Designing a small binder against an N-acetyltransferase

A phenylalanine on a loop is the landmark of this site on the target, an N-acetyltransferase from Eubacteriales. Nearby, a helical stretch mixes charged, polar and aromatic side chains. All the structures and outcomes here are computed predictions, and none has been tested at the bench.

The target sequence is: MEIEFKRITDFPRGTLATLLKDGYSFEPKFERNWHDQWQEFDDFFYDNPHIADFSGFMTVLEGKPIGFVSWNPTNLAESTEIGHNCILTKYKGNGYGKRQMREAVQRIIAQGAQRIVVWTNQVCVPAQHTYESAGFQFVKKSEEPFSEYAGQRIHYKIIVRSNLRELNTARNRFTNNKRGDGVFID

The 93-residue binder starts as: RRRYLRRRFVRLLRRLRRRARREAEKVLDRLEELMEELDDGSERSDRIFERIVDKLEEVLEVDDPEEILERLKDVGFNAYNSKNFNWEFYEER

Backbone model:
Amino acid sequence: MEIEFKRITDFPRGTLATLLKDGYSFEPKFERNWHDQWQEFDDFFYDNPHIADFSGFMTVLEGKPIGFVSWNPTNLAESTEIGHNCILTKYKGNGYGKRQMREAVQRIIAQGAQRIVVWTNQVCVPAQHTYESAGFQFVKKSEEPFSEYAGQRIHYKIIVRSNLRELNTARNRFTNNKRGDGVFID
Amino acid sequence: RRRYLRRRFVRLLRRLRRRARREAEKVLDRLEELMEELDDGSERSDRIFERIVDKLEEVLEVDDPEEILERLKDVGFNAYNSKNFNWEFYEER
Repeated sequence: MEIEFKRITDFPRGTLATLLKDGYSFEPKFERNWHDQWQEFDDFFYDNPHIADFSGFMTVLEGKPIGFVSWNPTNLAESTEIGHNCILTKYKGNGYGKRQMREAVQRIIAQGAQRIVVWTNQVCVPAQHTYESAGFQFVKKSEEPFSEYAGQRIHYKIIVRSNLRELNTARNRFTNNKRGDGVFID
Repeated sequence: RRRYLRRRFVRLLRRLRRRARREAEKVLDRLEELMEELDDGSERSDRIFERIVDKLEEVLEVDDPEEILERLKDVGFNAYNSKNFNWEFYEER
């Protein structure tokens, strides 16, 4: 029916690693190459619930976790990086990934971020579409070390504008300069 | 014990260079650079270092040179991403 965004800690340890394993199952090399990091990430968030509650959330459909987003807000408060995120394979193609990313962007902006960054592999086309639909703009491609395996990294950013600039942009919104779910790109 | 891990790694590199095709030389060179960067004295980096050494030992069980190359790329990818996912920013202690 409708999705809800709940605390990661409302769900048991292991939930994030399980979601990632399914969400990236379209390419078996991701689990082979990332399994250790996904388990370490899940353990870290469940060992530190105040970080989990501040820097991420679970996307829930009819009581079931179907995805999540995380972010790292600590790089001098000037740059917040989107971290691991996914949607279960069964629920892809329904716009849930886009909705959860837009919610994450809104929360990160509310936390005071002035810049949001993310990267994904070039083979992760759904992730690229998700970021673009949430207002991220392309920055660059970079080589993946050992790149014959995963392709290039695609880097994106959002620049968050001041309230004064937002007022000036609102005066000019008849020119369709507004993008995303109320995120203003500078 | 940290010196022991380094000696294991050096010996593993020598054995893998003998068994791997020329194409794998670039992968092994890059992996050596990453492992040198991981050698920073912290317990977390030591655990990552030992995990990568263990994975390289598993590659010695493989006979097919193309499979060796693929496995070395996997180990290199794991080492690179383990190094770059430093959770120290999240820790408050």

The binder's second helix rests against that phenylalanine, F146. Its third helix faces the target's D36 and E40, its fourth runs past R32, N33 and W34, and its tail reaches F41 and F44. Every mutation is in the binder, and each variant is compared with its parent, the best design so far.

The first variant combines R51Q, N78W, Y80R and F85Y. In the parent, R51 forms a salt bridge with the target's D36, and N78 hydrogen bonds to D36 and Q37. Y80 lies against the target's P145, F146 and R153, and F85 against W34 and H84. Where does this variant land in the predictions? Below the parent, with no reliable pose, and the blame cannot be assigned among four mutations.

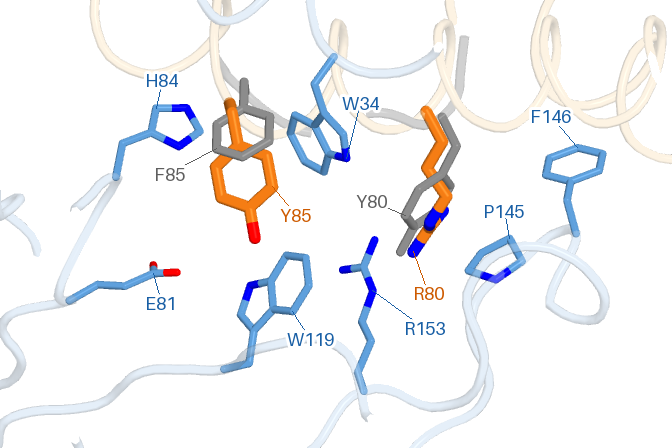
F85Y and Y80R laid onto the parent's pose near the target's W34, H84, F146 and R153, with old side chains gray, new ones orange and target residues blue. These views use one predicted model apiece and draw its polar contacts as dashes; only those that persist from model to model count as bonds in the text.

S82T adds a methyl group to a serine that hydrogen bonds to the target's Q37. Is predicted binding lost? No, it is gained, and this variant becomes the parent. T82 only grazes the target's Q37 and E40, so its contacts do not explain the gain.

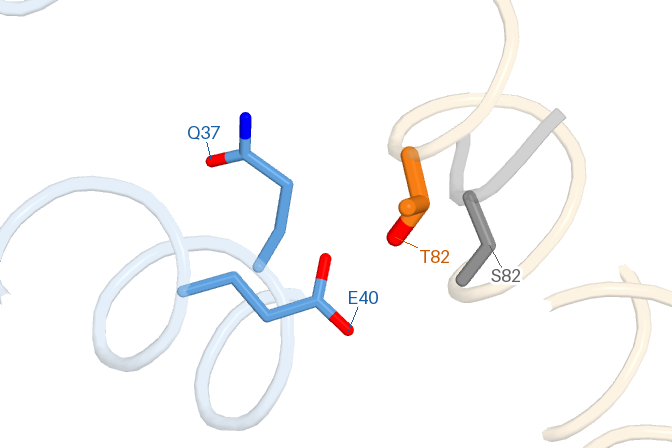
S82T beside the target's Q37 and E40.

Next come K55F, F77Y, F85L and N86Q. K55 pairs with the target's D36, F77 lies among N33, W34, E144, F146 and S147, and F85 touches Q37, H84 and W119. N86 has no lasting partner. Is the set expected to raise or lower affinity? To lower it greatly, and no dependable pose emerges. Losing a salt bridge and an aromatic ring could both contribute, but neither is tested alone.

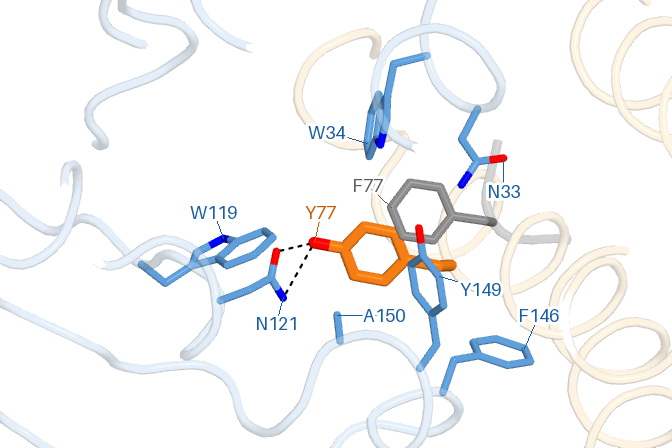
F77Y among the target's N33, W34, F146 and Y149.

N81T shortens a side chain that rests on the target's W34 and hydrogen bonds to R153. Could it strengthen binding? No, it likely weakens it. T81 hydrogen bonds to W34 and touches Q37, but no longer reaches R153, and the binder's F85 and E91 lose contact with the target's Q37 and F44. Asparagine's longer amide may fit this spot better than a branched side chain.

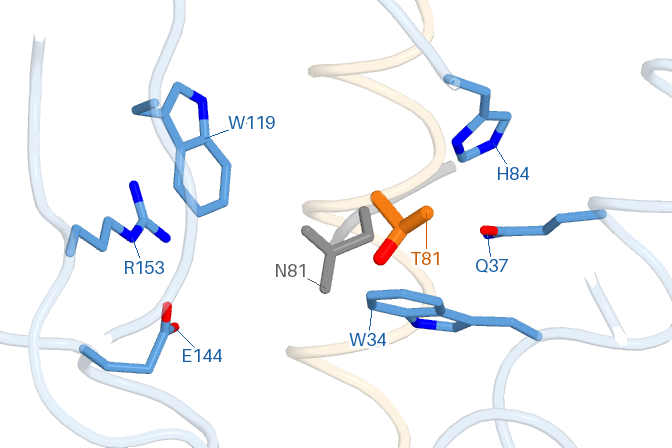
N81T near the target's W34, Q37 and R153.

Now take R51L, F85L, N86Y and E91D. R51 pairs with the target's E40, F85 touches Q37, H84 and W119, and E91 rests on F44, while N86 is free. Is this bad news for predicted binding? Yes, very bad, and the binder finds no convincing pose. Leucine cannot replace arginine's charge, though the other mutations may share the blame.

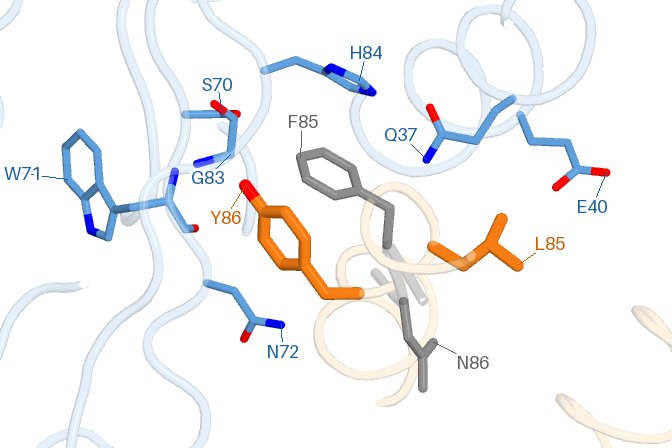
F85L and N86Y laid onto the parent's pose near the target's Q37, E40, W71 and H84.

W87M replaces a tryptophan in the tail that touches the target's F41, F44, W71, N72 and G83. Where is it predicted to land? Below the parent. The pose shifts, and M87 keeps F41 and F44 and adds E40 but loses the rest. A flexible chain probably covers this aromatic patch less well than a broad ring.

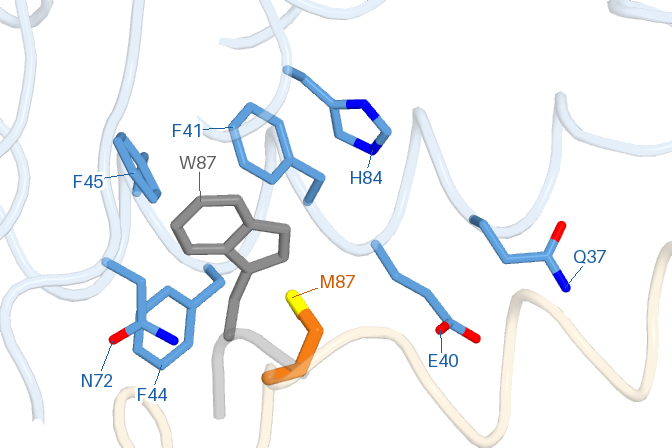
W87M near the target's E40, F41, F44 and N72.

Another variant joins K73N, F77V, N78S and F89W. K73 grazes the target's F146 and E148, F77 spans N33, W34 and the F146 loop, and N78 touches D36 and hydrogen bonds to the backbone of N33. F89 has no regular contact. Does modelled binding suffer? No, it improves, and all four are carried forward.

In a shifted pose, N73 hydrogen bonds to the target's S147, V77 touches N33 and F146, S78 rests on N33, and W89 brushes N72 and T74. The binder's N81 now bonds to the N33 backbone, and its F85 reaches the target's F41. Smaller side chains may let the fourth helix settle differently, but the credit belongs to the group.

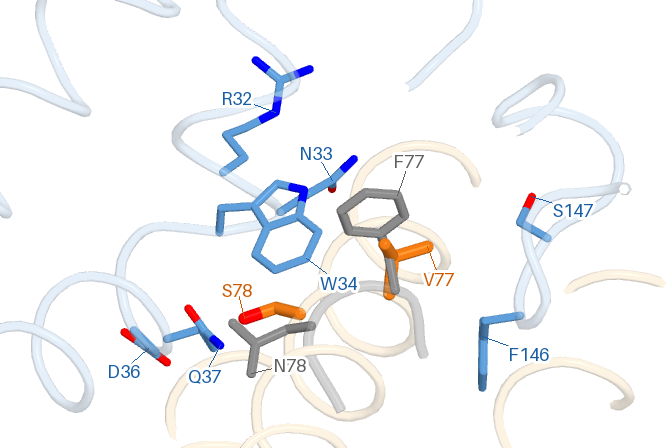
F77V and N78S near the target's N33, W34, D36 and F146.

N73H changes the asparagine that hydrogen bonds to the target's S147. Is affinity expected to rise or fall? Neither, and the parent stays. H73 rests on the target's Y149 instead, and contact between the rings may offset the lost bond.

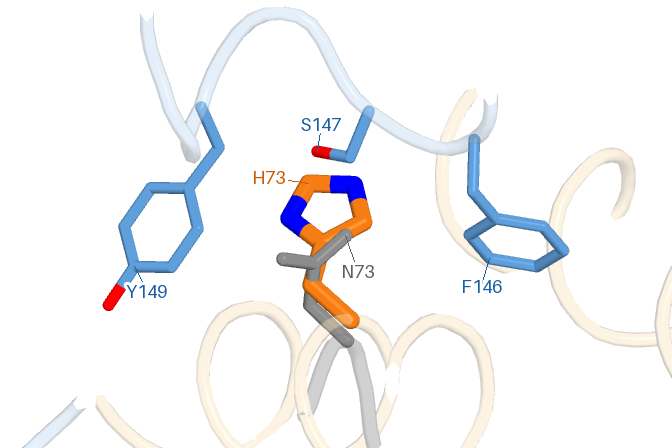
N73H beside the target's F146, S147 and Y149.

R51Y replaces an arginine that now bridges to both D36 and E40 on the target. Could it boost binding? No, binding likely falls steeply, and the pose becomes uncertain. This single mutation suggests that the acidic pair needs a positive partner, which also fits the earlier variants with glutamine or leucine here.

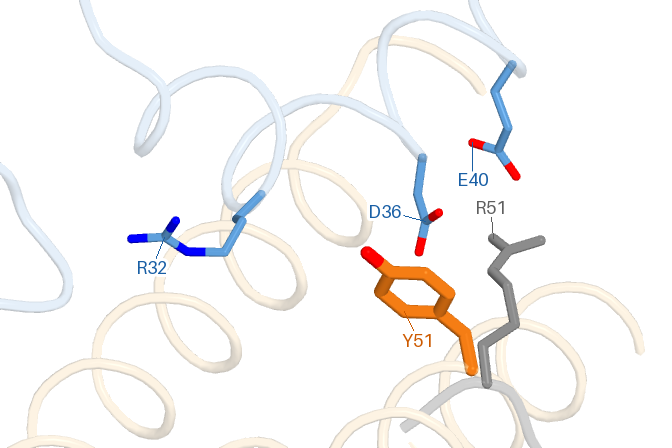
R51Y laid onto the parent's pose near the target's R32, D36 and E40.

D74W replaces an aspartate that lies against the target's R32 and forms a salt bridge with it. Is that bad news in the model? Yes, by a wide margin. W74 only skims the target's N33, and the binder's F85 loses contact with F44. The bulky ring apparently offers nothing to match the charge pair.

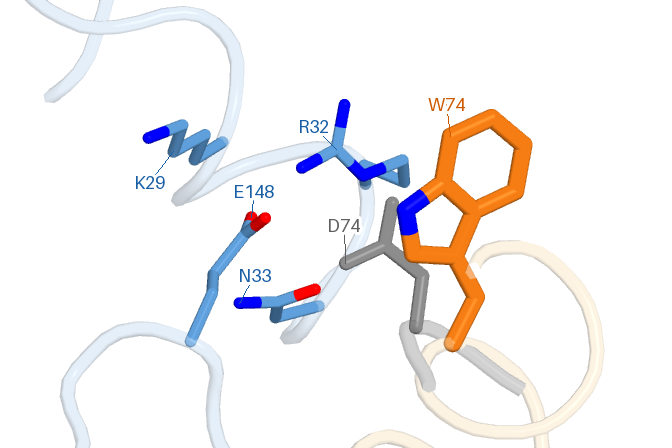
D74W near the target's K29, R32 and N33.

R71I removes an arginine that touches the target's R32, placing two positive charges close together. Where does the prediction put it? Below the parent. I71 makes no lasting contact. The arginine's packing may be worth more than the repulsion costs, or the branched isoleucine may suit the helix less well.

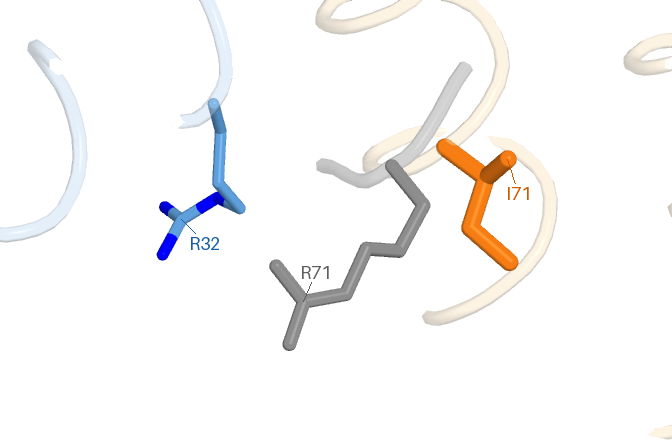
R71I near the target's R32.

N73Q lengthens the side chain bonded to the target's S147 by one carbon. Is predicted binding lost? Yes, it declines. Like histidine, Q73 leaves S147 for the target's Y149, and new bonds from the binder's R47 and S78 to E40 and D36 do not compensate. Since histidine is tolerated, the missing hydrogen bond cannot be the whole story. Flexible glutamine may be a poorer partner for Y149 than a ring.

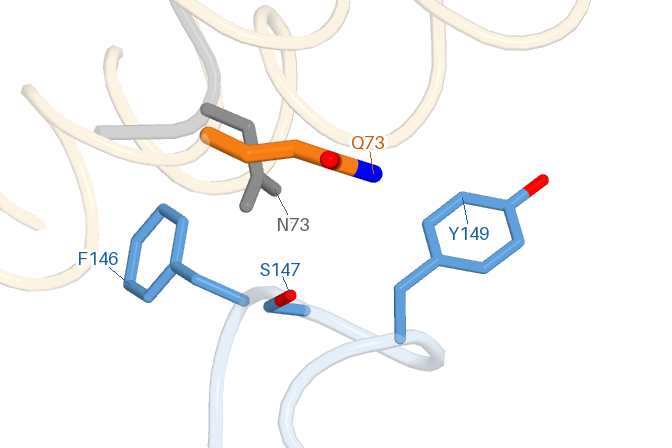
N73Q beside the target's F146, S147 and Y149.

R18E and R21P change the first helix and the loop after it, where neither arginine has a steady target contact. Are they expected to enhance or reduce affinity? To enhance it, and both are kept. The new residues also stay off the target, but the binder's L31 now meets F146, its E70 and D74 engage Y149, and its R71 no longer crowds R32. The effect seems indirect, perhaps through a stiffer loop or less crowding of positive charge in the binder.

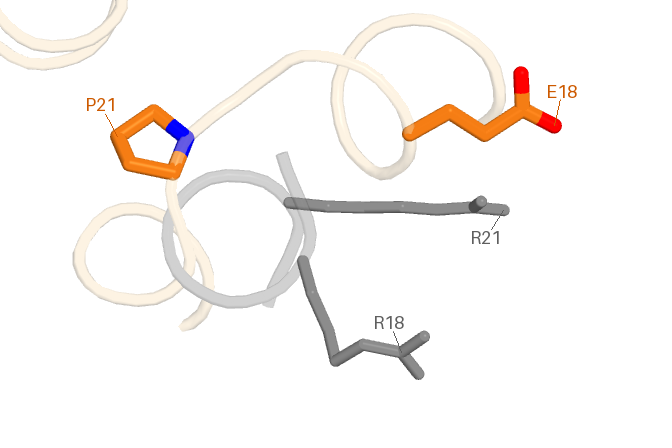
R18E and R21P, with the old binder laid onto the new pose and no target residue close enough to draw.

R30K comes paired with R44H. R30 rests on the target's F146 and hydrogen bonds to the backbone of P145, while R44 pairs with E40. Could the two boost binding? No, they likely reduce it sharply. The pose shifts, K30 keeps only F146, and H44 hardly reaches E40. The binder's N73 also loses the target's S147 and Y149. Histidine, shorter and mostly neutral, is probably a poor substitute in a salt bridge, though its effect is not isolated.

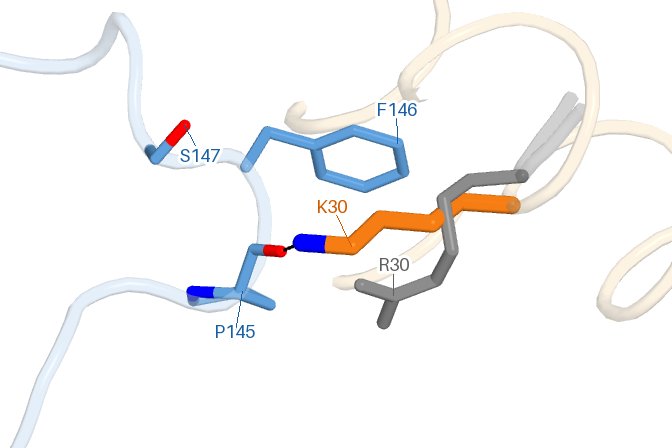
R30K beside the target's P145, F146 and S147.

What about R30K, again at the target's P145 and F146, with N86V at a position that has no steady partner? Is that bad news for modelled binding? Yes, it declines. K30 keeps both contacts and V86 gains none. The binder's D74 gives up its bond to the target's Y149 and gains a salt bridge with K29, while V77 leaves A150. These indirect changes may account for the decline.

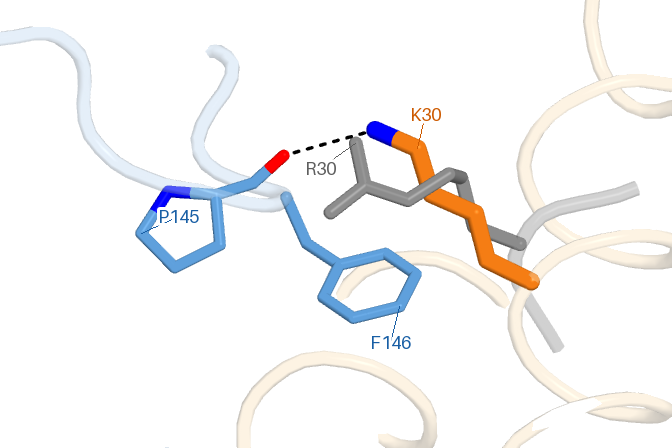
R30K beside the target's P145 and F146.

V10E, at a first-helix position with no lasting target contact, is also combined with R30K at the F146 loop. Where is this pair predicted to land? Far below the parent. K30 holds its contacts and E10 makes none, but the binder's L31 loses the target's F146, and its E70 loses R32 and Y149. Glutamate may disturb the binder's own packing. Every variant with R30K fares worse, yet it never appears alone.

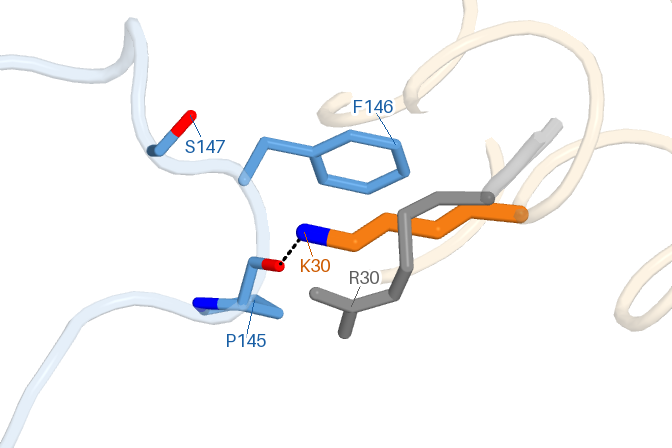
R30K near the target's P145, F146 and S147.

The best design carries R18E, R21P, K73N, F77V, N78S, S82T and F89W. It has a confidently modelled interface and is predicted to bind far better than the starting design.

Its sequence is: RRRYLRRRFVRLLRRLRERAPREAEKVLDRLEELMEELDDGSERSDRIFERIVDKLEEVLEVDDPEEILERLNDVGVSAYNTKNFNWEWYEER

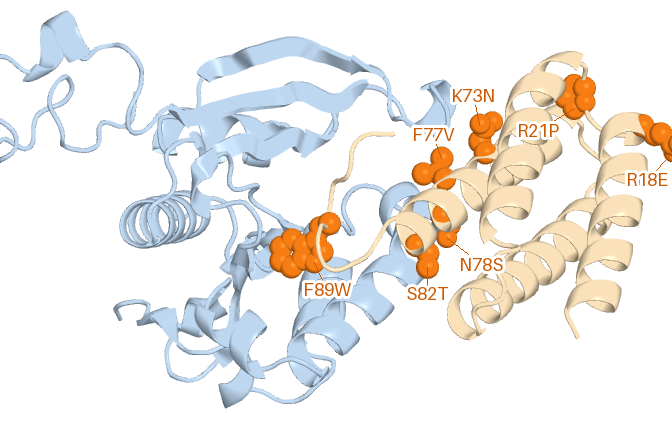
The final complex, with the target pale blue, the binder pale orange and side chains that differ from the start as orange spheres.

For this target, the predictions favor complementary charges along the helical face. The binder's R44, R51 and K55 meet the target's D36 and E40, while its E70 and D74 meet R32. The evidence is clearest at binder positions 51 and 74, where neutral aromatics are best avoided.

Around the target's F146, the favored design places V27, L31, V77 and Y80 as nonpolar cover, with R30 bonding to the neighboring backbone. Binder position 73 accepts asparagine or histidine more readily than glutamine. Compact V77 and S78 face the target's N33, though they are supported only as part of a group, and N81 and T82 are preferred to T81 and S82. In the tail, the predictions favor keeping the rings of F85 and W87 against the target's F41 and F44 patch. They also argue against replacing the binder's R71 with isoleucine just to remove a repulsion, and against assuming that positions away from the interface are free to change.